The site on the elongation factor EFG domain-containing protein from Eubacteriales poses a mixed chemical problem. Its strands offer polar backbone groups, while aliphatic and aromatic side chains on those strands and the nearby helices lie among a few charged residues. A binder has to cover the nonpolar surface without leaving buried polar groups unpaired. Here a 120-residue nanobody (VHH) is edited against this site. All structures and binding effects, however plausible, are computed rather than measured.

Target sequence: MAFKIAGSMAFKDAMKKAGGILLEPIMKVIVVVPEDYMGDVIGNINSRRGRIEGMEARSGAQEIRAFVPLSEMFGYATDLRSRTQGRGNYSMEFDHYEQCPKSIQDKVIADAK

Starting nanobody: QLQLVESGGGLVQAGGSLRLSCTASGFTGAAGWFRQGPGKEREFVASISGSGRSTYYADSVKGRFTISRDNAKNTLYLQMNSLKSEDTAVYYCAASEERDTGLSILFEYWGKGTRVTVSS

The two are predicted to dock like this:
């Protein structure tokens, strides 16, 4: 079930006055890549605040399972194709909500002008 | 002005159960429970969608706590089972106002809290 975020001005006001708390959606992401690209793909997932859940071999490729915040998945399809020379693909589905880290919350407030 | 009033807190032995209630002047969207332990920041416990169809839980309480709501009574509930000493906290009812935004949930209305103490 998808959920919509408040507008930027209303969000900023809530954070200043009411001590608002933001929950962000966390996606279960499955990435399938040839073994040669695993290191780069895992590193990229980690840079996107991702957490690797597991990996397994799959018919000449590796399947990587991770949890990644939805906000960090912007542009991922294009980035994955570029990094893997078109040989990587992925799917994702909503998994759960987590309280947004304070540093990320502060950045969202700063960017919300 | 939206008003949120929690009740049902108290002292309970570890392994026991407690049910919290939160009455509002009117819920319009998602609602939830947060808690604040001694010396800690307020942390997410559970949330429920406006319709009541979707529920979400922090890993630390999953399987032990159940959030529910009765929209006809403007009341939010938290059933807490198998309580542990680390569940000791002030529990806050929280509400979100639906806005034209993304997939995140912003909780901006808060009750005064109800204290839960779990003794060993």
């Amino acid at each position: 079930m998808a959920f919509k975020i408040a507008g930027s001005m209303a969000f900023k006001d809530a954070m200043k006055k009411a001590g608002g708390i933001l929950l962000e959606p966390i996606m279960k992401v499955i990435v399938v890549v040839p073994e040669d690209y695993m290191g780069d793909v895992i590193g990229n997932i980690n840079s996107r605040r991702g957490r690797i859940e597991g990996m397994e071999a799959r018919s000449g490729a590796q399947e990587i399972r991770a949890f990644v915040p939805l906000s960090e998945m912007f542009g991922y399809a294009t980035d994955l194709r570029s990094r893997t020379q078109g040989r990587g693909n992925y799917s994702m589905e909503f998994d759960h909500y987590e309280q947004c880290p304070k540093s990320i919350q502060d950045k969202v407030i700063a960017d919300a002008k | 002005q939206l008003q949120l009033v929690e009740s049902g807190g108290g002292l309970v032995q570890a392994g026991g159960s407690l049910r919290l209630s939160c009455t509002a002047s009117g819920f319009t969207g998602a609602a939830g429970w947060f808690r604040q332990g001694p010396g800690k920041e307020r942390e997410f416990v559970a949330s429920i969608s406006g319709s009541g169809r979707s529920t979400y839980y922090a890993d630390s309480v999953k399987g032990r706590f159940t959030i529910s709501r009765d929209n006809a009574k403007n009341t939010l509930y938290l059933q807490m089972n198998s309580l542990k000493s680390e569940d000791t906290a002030v529990y806050y009812c929280a509400a979100s106002e639906e806005r034209d935004t993304g997939l995140s949930i912003l909780f901006e209305y808060w009750g005064k809290g109800t204290r839960v103490t779990v003794s060993s």

Numbering is sequential along each chain and follows no antibody scheme. Residues belong to the binder unless labelled as the target's.

In the starting design, which is the first lead, I105 and F107 form backbone hydrogen bonds with target L23 and I21, respectively. L106 lies against target F11 and M15, and W110 hydrogen-bonds to the backbone of target A18. Outside this long loop, F34 and R42 meet target I21, F44 meets target L23 and Q99, and Y56 meets target F94 and Y97.

## Mutant 1

Y56E, D100E, S104R and F107S on the binder: predicted binding is sharply down against the starting design. No reliable pose emerges. The edits remove the rings that cover target F94 and Y97 (Y56) and target L23 (F107), which plausibly costs nonpolar burial, although no single edit can be blamed. All four are dropped.

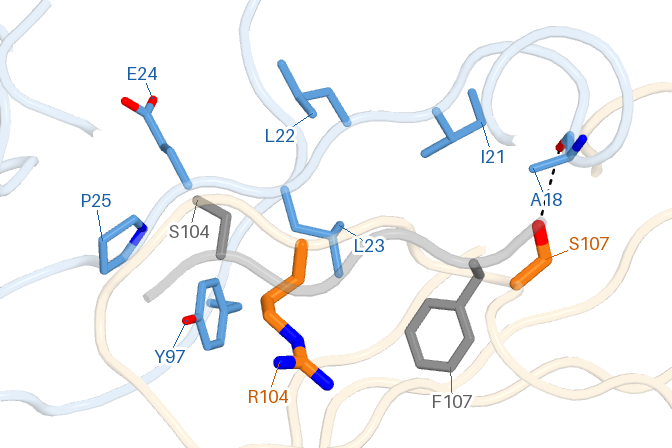
S104R and F107S near target I21, L22 and L23, with old side chains gray, new ones orange and target residues blue. Here and below, any dashes link polar atoms that lie close in one sampled model; the text goes by what most predictions agree on, which may be fewer bonds.

## Mutant 2

Predicted binding with D100V and E108Y holds about level. Position 108 trades target A14 for target F11 and M15 as the pose shifts, while position 100 has no stable contact before or after. The ring finds nonpolar partners without evident net gain, so the starting design remains the current lead.

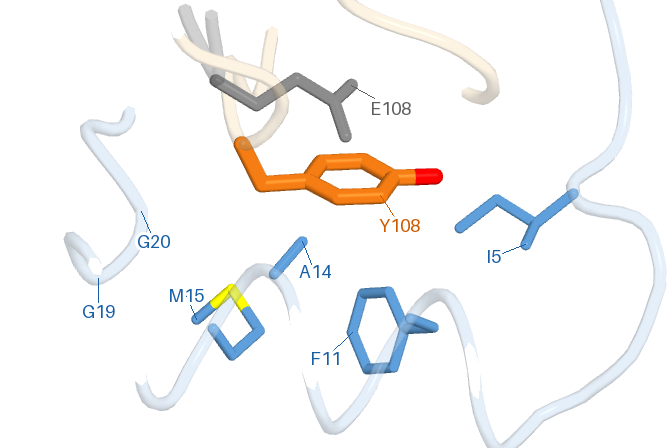
E108Y beside target F11, A14 and M15.

## Mutant 3

The D100S, T101R, I105N and L106F variant's affinity is estimated to be far lower than that of the current lead. It cannot be placed with confidence and is discarded. Asparagine may suit target Y97 poorly compared with isoleucine, and phenylalanine may crowd target F11 and M15, but these effects are not separated.

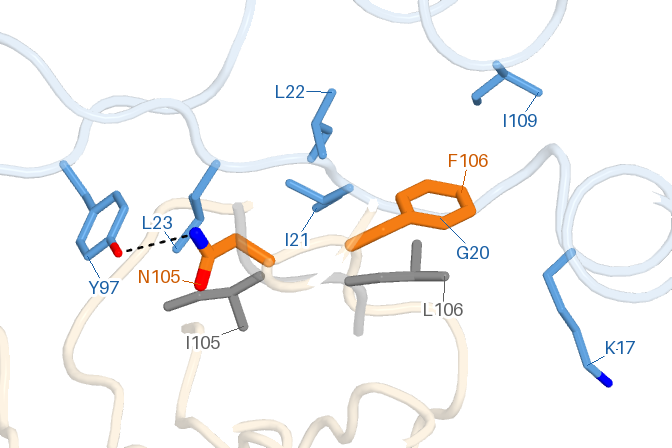
L106F and I105N near target I21, L22, L23 and Y97.

## Mutant 4

Engineered into the current lead, S104Y and E108I are predicted to tighten binding. Serine 104 touches only target L22, whereas tyrosine also reaches target F3, E24 and C100. Isoleucine keeps the contact with target A14 while removing a charge beside it. Wider coverage and easier burial could both contribute, and both edits are carried forward.

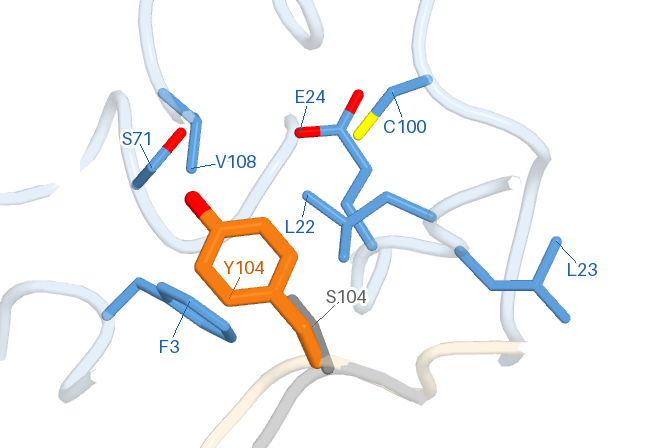
S104Y among target F3, L22, E24 and C100.

## Mutant 5

Y104F and I105T on the binder: computed binding falls far below that of the current lead. No dependable pose is found. Position 104 loses its hydroxyl, and position 105, previously against target L23 and Y97, becomes smaller and more polar. As in mutant 3, polarity at 105 is a suspect, though it is never tested alone. Neither edit is kept.

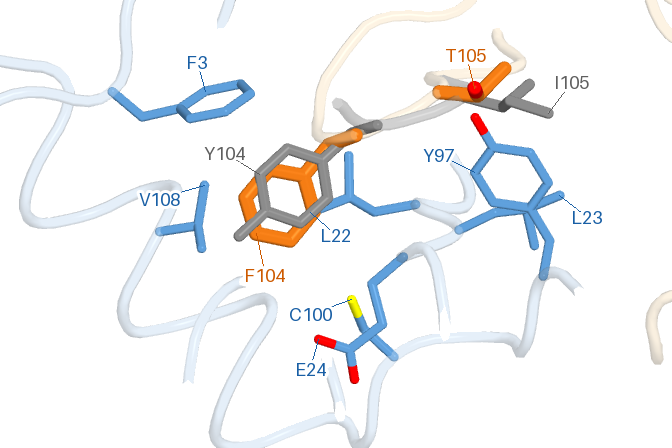
Y104F and I105T near target L23, E24 and Y97.

## Mutant 6

Predicted binding with L106V improves. Valine touches the same target residues as leucine, namely F11, M15 and L22, so the contacts do not explain the gain. A shorter, β-branched side chain may fit more easily or favor the extended backbone between the hydrogen-bonded positions 105 and 107. V106 is retained.

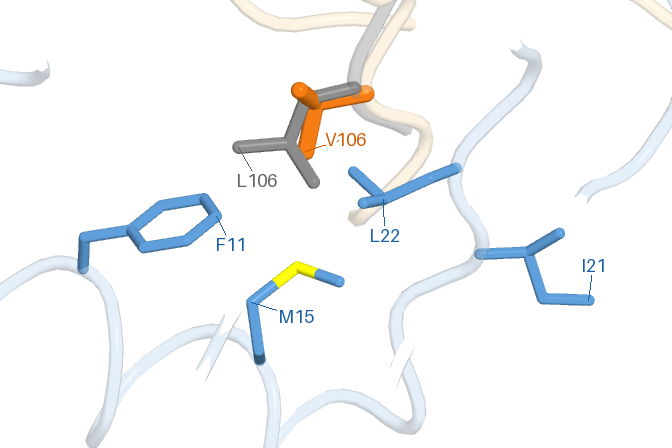
L106V beside target F11, M15 and L22.

## Mutant 7

The L103G variant's affinity is estimated to be higher than that of the current lead. Leucine rests against target F3, P25 and L70, whereas glycine only grazes target P25 and Y97. Lost contact cannot itself account for the improvement, but glycine may let the loop turn with less strain. G103 joins the current lead.

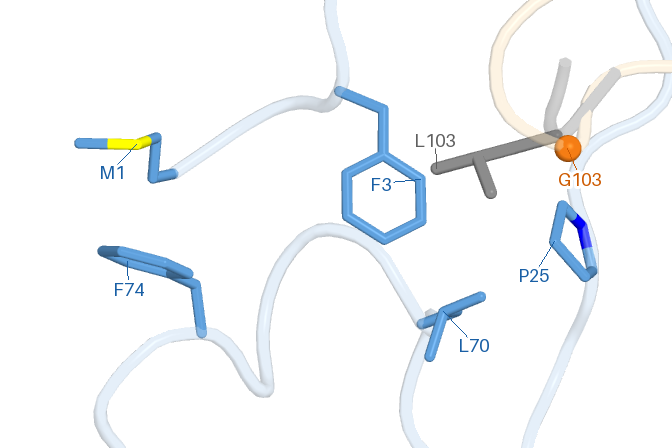
L103G near target F3, P25 and L70.

## Mutant 8

Introduced together, G103L, Y104L, V106L and I108E are predicted to loosen binding greatly. L103 makes a backbone hydrogen bond to target Y97, but L104 lacks tyrosine's contacts with target C100 and V108, and E108 loses target M15. The set also reverses two individually favorable edits, which probably adds to the loss. It is dropped.

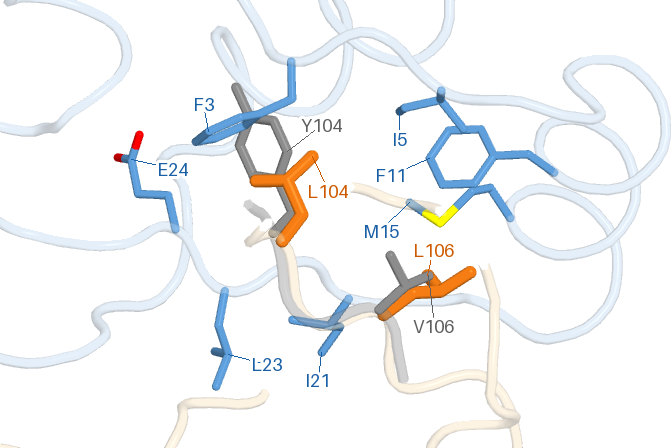
Y104L and V106L near target F3, F11, M15 and E24.

## Mutant 9

T101D, Y104L and I108E on the binder: modelled binding is steeply down against the current lead. D101 only brushes target F3, K4 and I5. Position 104 gives up target L22, C100 and V108, and both 106 and 108 lose target M15. New contacts elsewhere, including a backbone hydrogen bond from G103 to target Y97, apparently cannot offset this lost packing. The current lead stands.

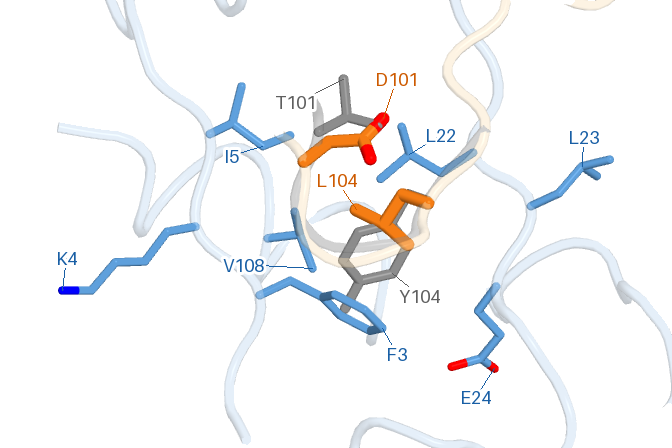
Y104L and T101D near target F3, K4, I5 and E24.

## Mutant 10

Computed binding with G102R is essentially unchanged. A glancing contact with target F3 gives way to equally faint ones with target L70 and V108, while I108 loses target M15. Arginine seems tolerated because it buries little, and it is not adopted.

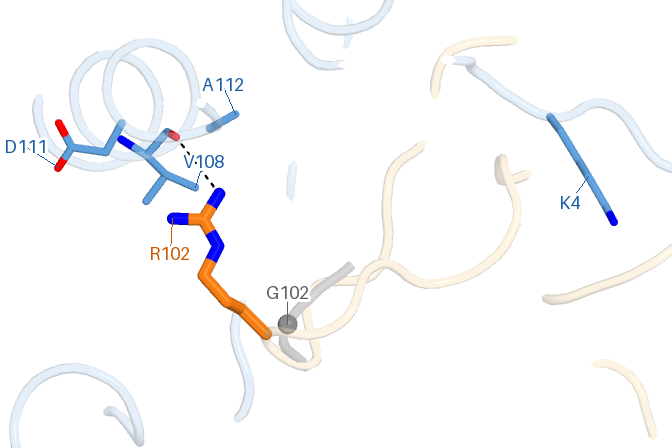
G102R near target K4, V108, D111 and A112.

## Mutant 11

The R99W, D100L and I105L variant's affinity is estimated to exceed that of the current lead. Two previously unengaged positions join the interface: W99 lies against target A10, F11 and A14, and L100 against target F11 and L22. L105 preserves isoleucine's backbone bond and packing. Added nonpolar coverage around target F11 plausibly outweighs the contacts lost elsewhere, including those with target M15, though no edit is isolated. All three are carried forward.

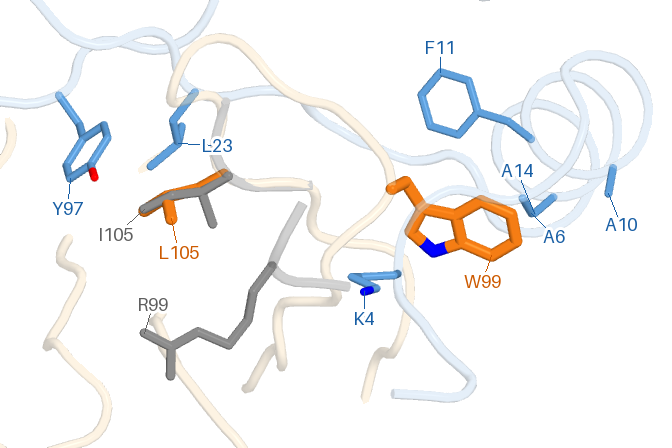
I105L and R99W with target A10, F11, A14, L23 and Y97.

## Mutant 12

Built into the current lead, W99E and G103W are expected to weaken binding severely. E99 keeps none of tryptophan's contacts, and L100 loses target L22. W103 reaches target P25 and L70, much as the less favorable leucine does before mutant 7. Uncovering target F11 and restricting the loop could both be costly, and neither edit is kept.

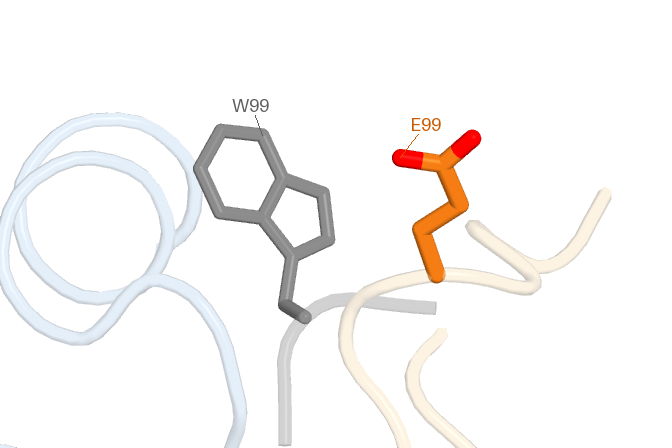
W99E with the old binder laid onto the new pose, and no target residue close enough to be drawn.

## Mutant 13

Y104L alone on the binder: predicted binding is down against the current lead. Leucine still meets target E24 but no longer reaches target C100 or V108. R42 also loses a backbone hydrogen bond to target Q99, and L100 loses target L22. This single edit suggests that tyrosine's reach matters, and Y104 stays.

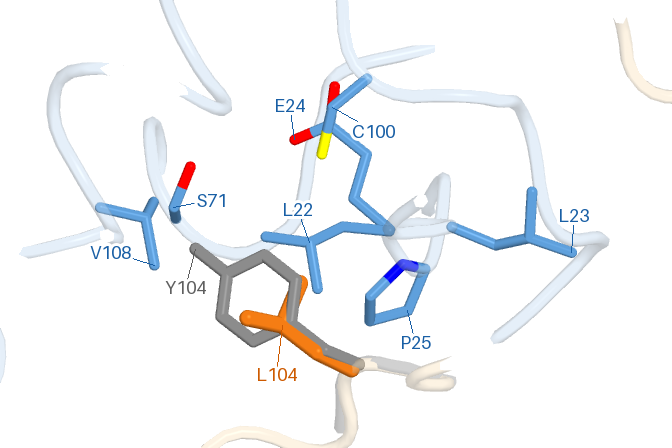
Y104L beside target E24, C100 and V108.

## Mutant 14

Modelled binding with E97I, W99R, T101S and Y109N improves. R99 keeps contact with target F11 and adds a hydrogen bond to the backbone of target G7, as suits a long side chain with a polar tip. V106 and I108 regain target M15, while positions 97, 101 and 109 remain without stable contacts. Arginine 99 is unengaged before mutant 11, so its new role probably depends on the surrounding loop. The four edits are kept as a set, with no individual credit.

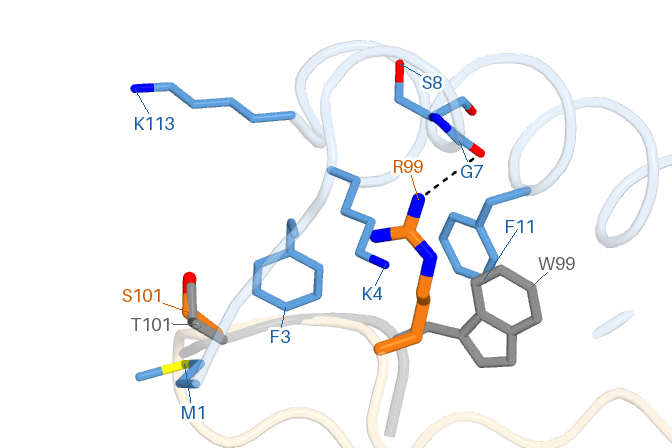
W99R and T101S near target G7, S8 and F11.

## Mutant 15

The G29Y, L100F, Y104F and L105I variant's affinity is estimated to be lower than that of the current lead. Y29 makes no lasting contact, and I105 matches leucine's contacts. F100 loses target L22, F104 trades target C100 for target L22, and R99 releases target G7 and F11. A ring at 100 may displace its neighbor, although the missing hydroxyl at 104 could also matter. The set is discarded.

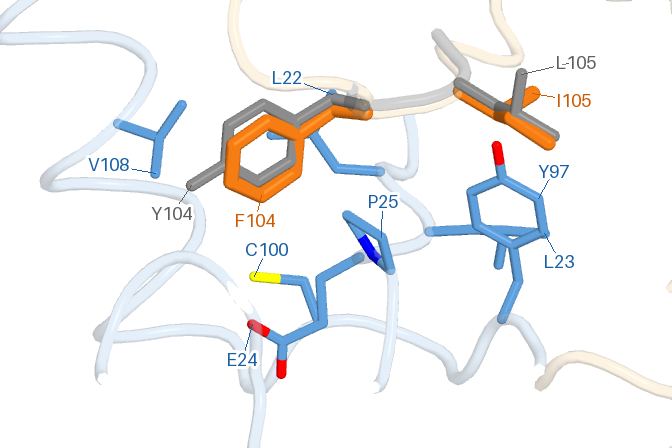
Y104F and L105I near target L22, L23, E24 and Y97.

## Mutant 16

Placed in the current lead, R99E, L100F and Y104H are predicted to loosen binding greatly. Glutamate cannot donate arginine's hydrogen bond to target G7 and also leaves target F11. F100 exchanges target L22 for target A112, and H104 loses target C100. As in mutant 12, an acid at 99 accompanies a large drop, but its share is uncertain. None of these edits is retained.

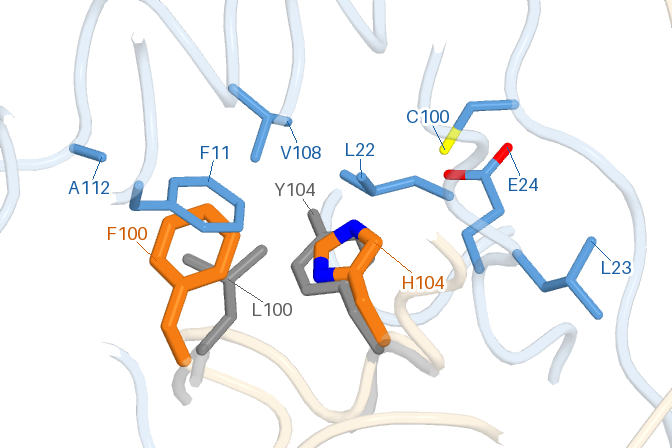
Y104H and L100F near target F11, L22, E24 and A112.

## Final design

Mutant 14 is the overall best, with a confidently modelled interface and predicted binding far better than that of the start. Its net edits are E97I, D100L, T101S, L103G, S104Y, I105L, L106V, E108I and Y109N.

Final sequence: QLQLVESGGGLVQAGGSLRLSCTASGFTGAAGWFRQGPGKEREFVASISGSGRSTYYADSVKGRFTISRDNAKNTLYLQMNSLKSEDTAVYYCAASIERLSGGYLVFINWGKGTRVTVSS

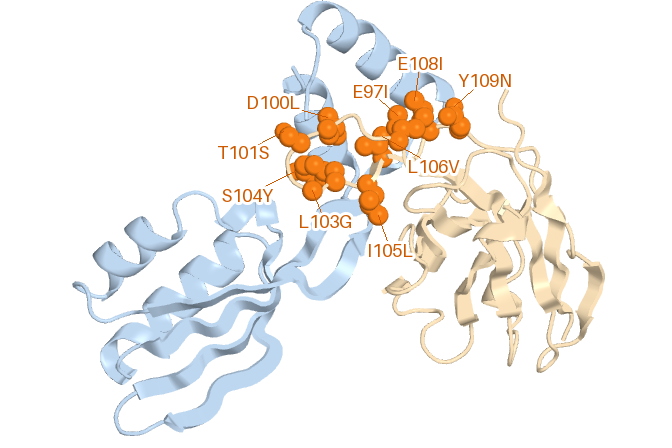
The whole final complex, with the target pale blue, the binder pale orange and side chains that differ from the start as orange spheres.

## What the target wants from a binder

The predictions favor a loop whose backbone pairs with target L23 and I21 through positions 105 and 107, carrying leucine or isoleucine at 105 and phenylalanine at 107. Aliphatic side chains at 100, 106 and 108 cover target F11, A14, M15 and L22, with valine preferred to leucine at 106. Glycine is favored at 103, and tyrosine at 104 spans target E24, C100 and V108. Position 99 can cover target F11 with tryptophan or, in the final loop, arginine. F34, R42, F44, Y56 and W110 supply the surrounding contacts in both the starting and final designs.

Single edits argue against leucine at 103, 104 and 106. Combined edits argue, less directly, against glutamate at 99 or 108, phenylalanine at 100, tryptophan at 103, polar residues at 105, and loss of the rings at 56 and 107. Overall, the predictions favor well-fitted nonpolar side chains around the paired backbone over added bulk alone.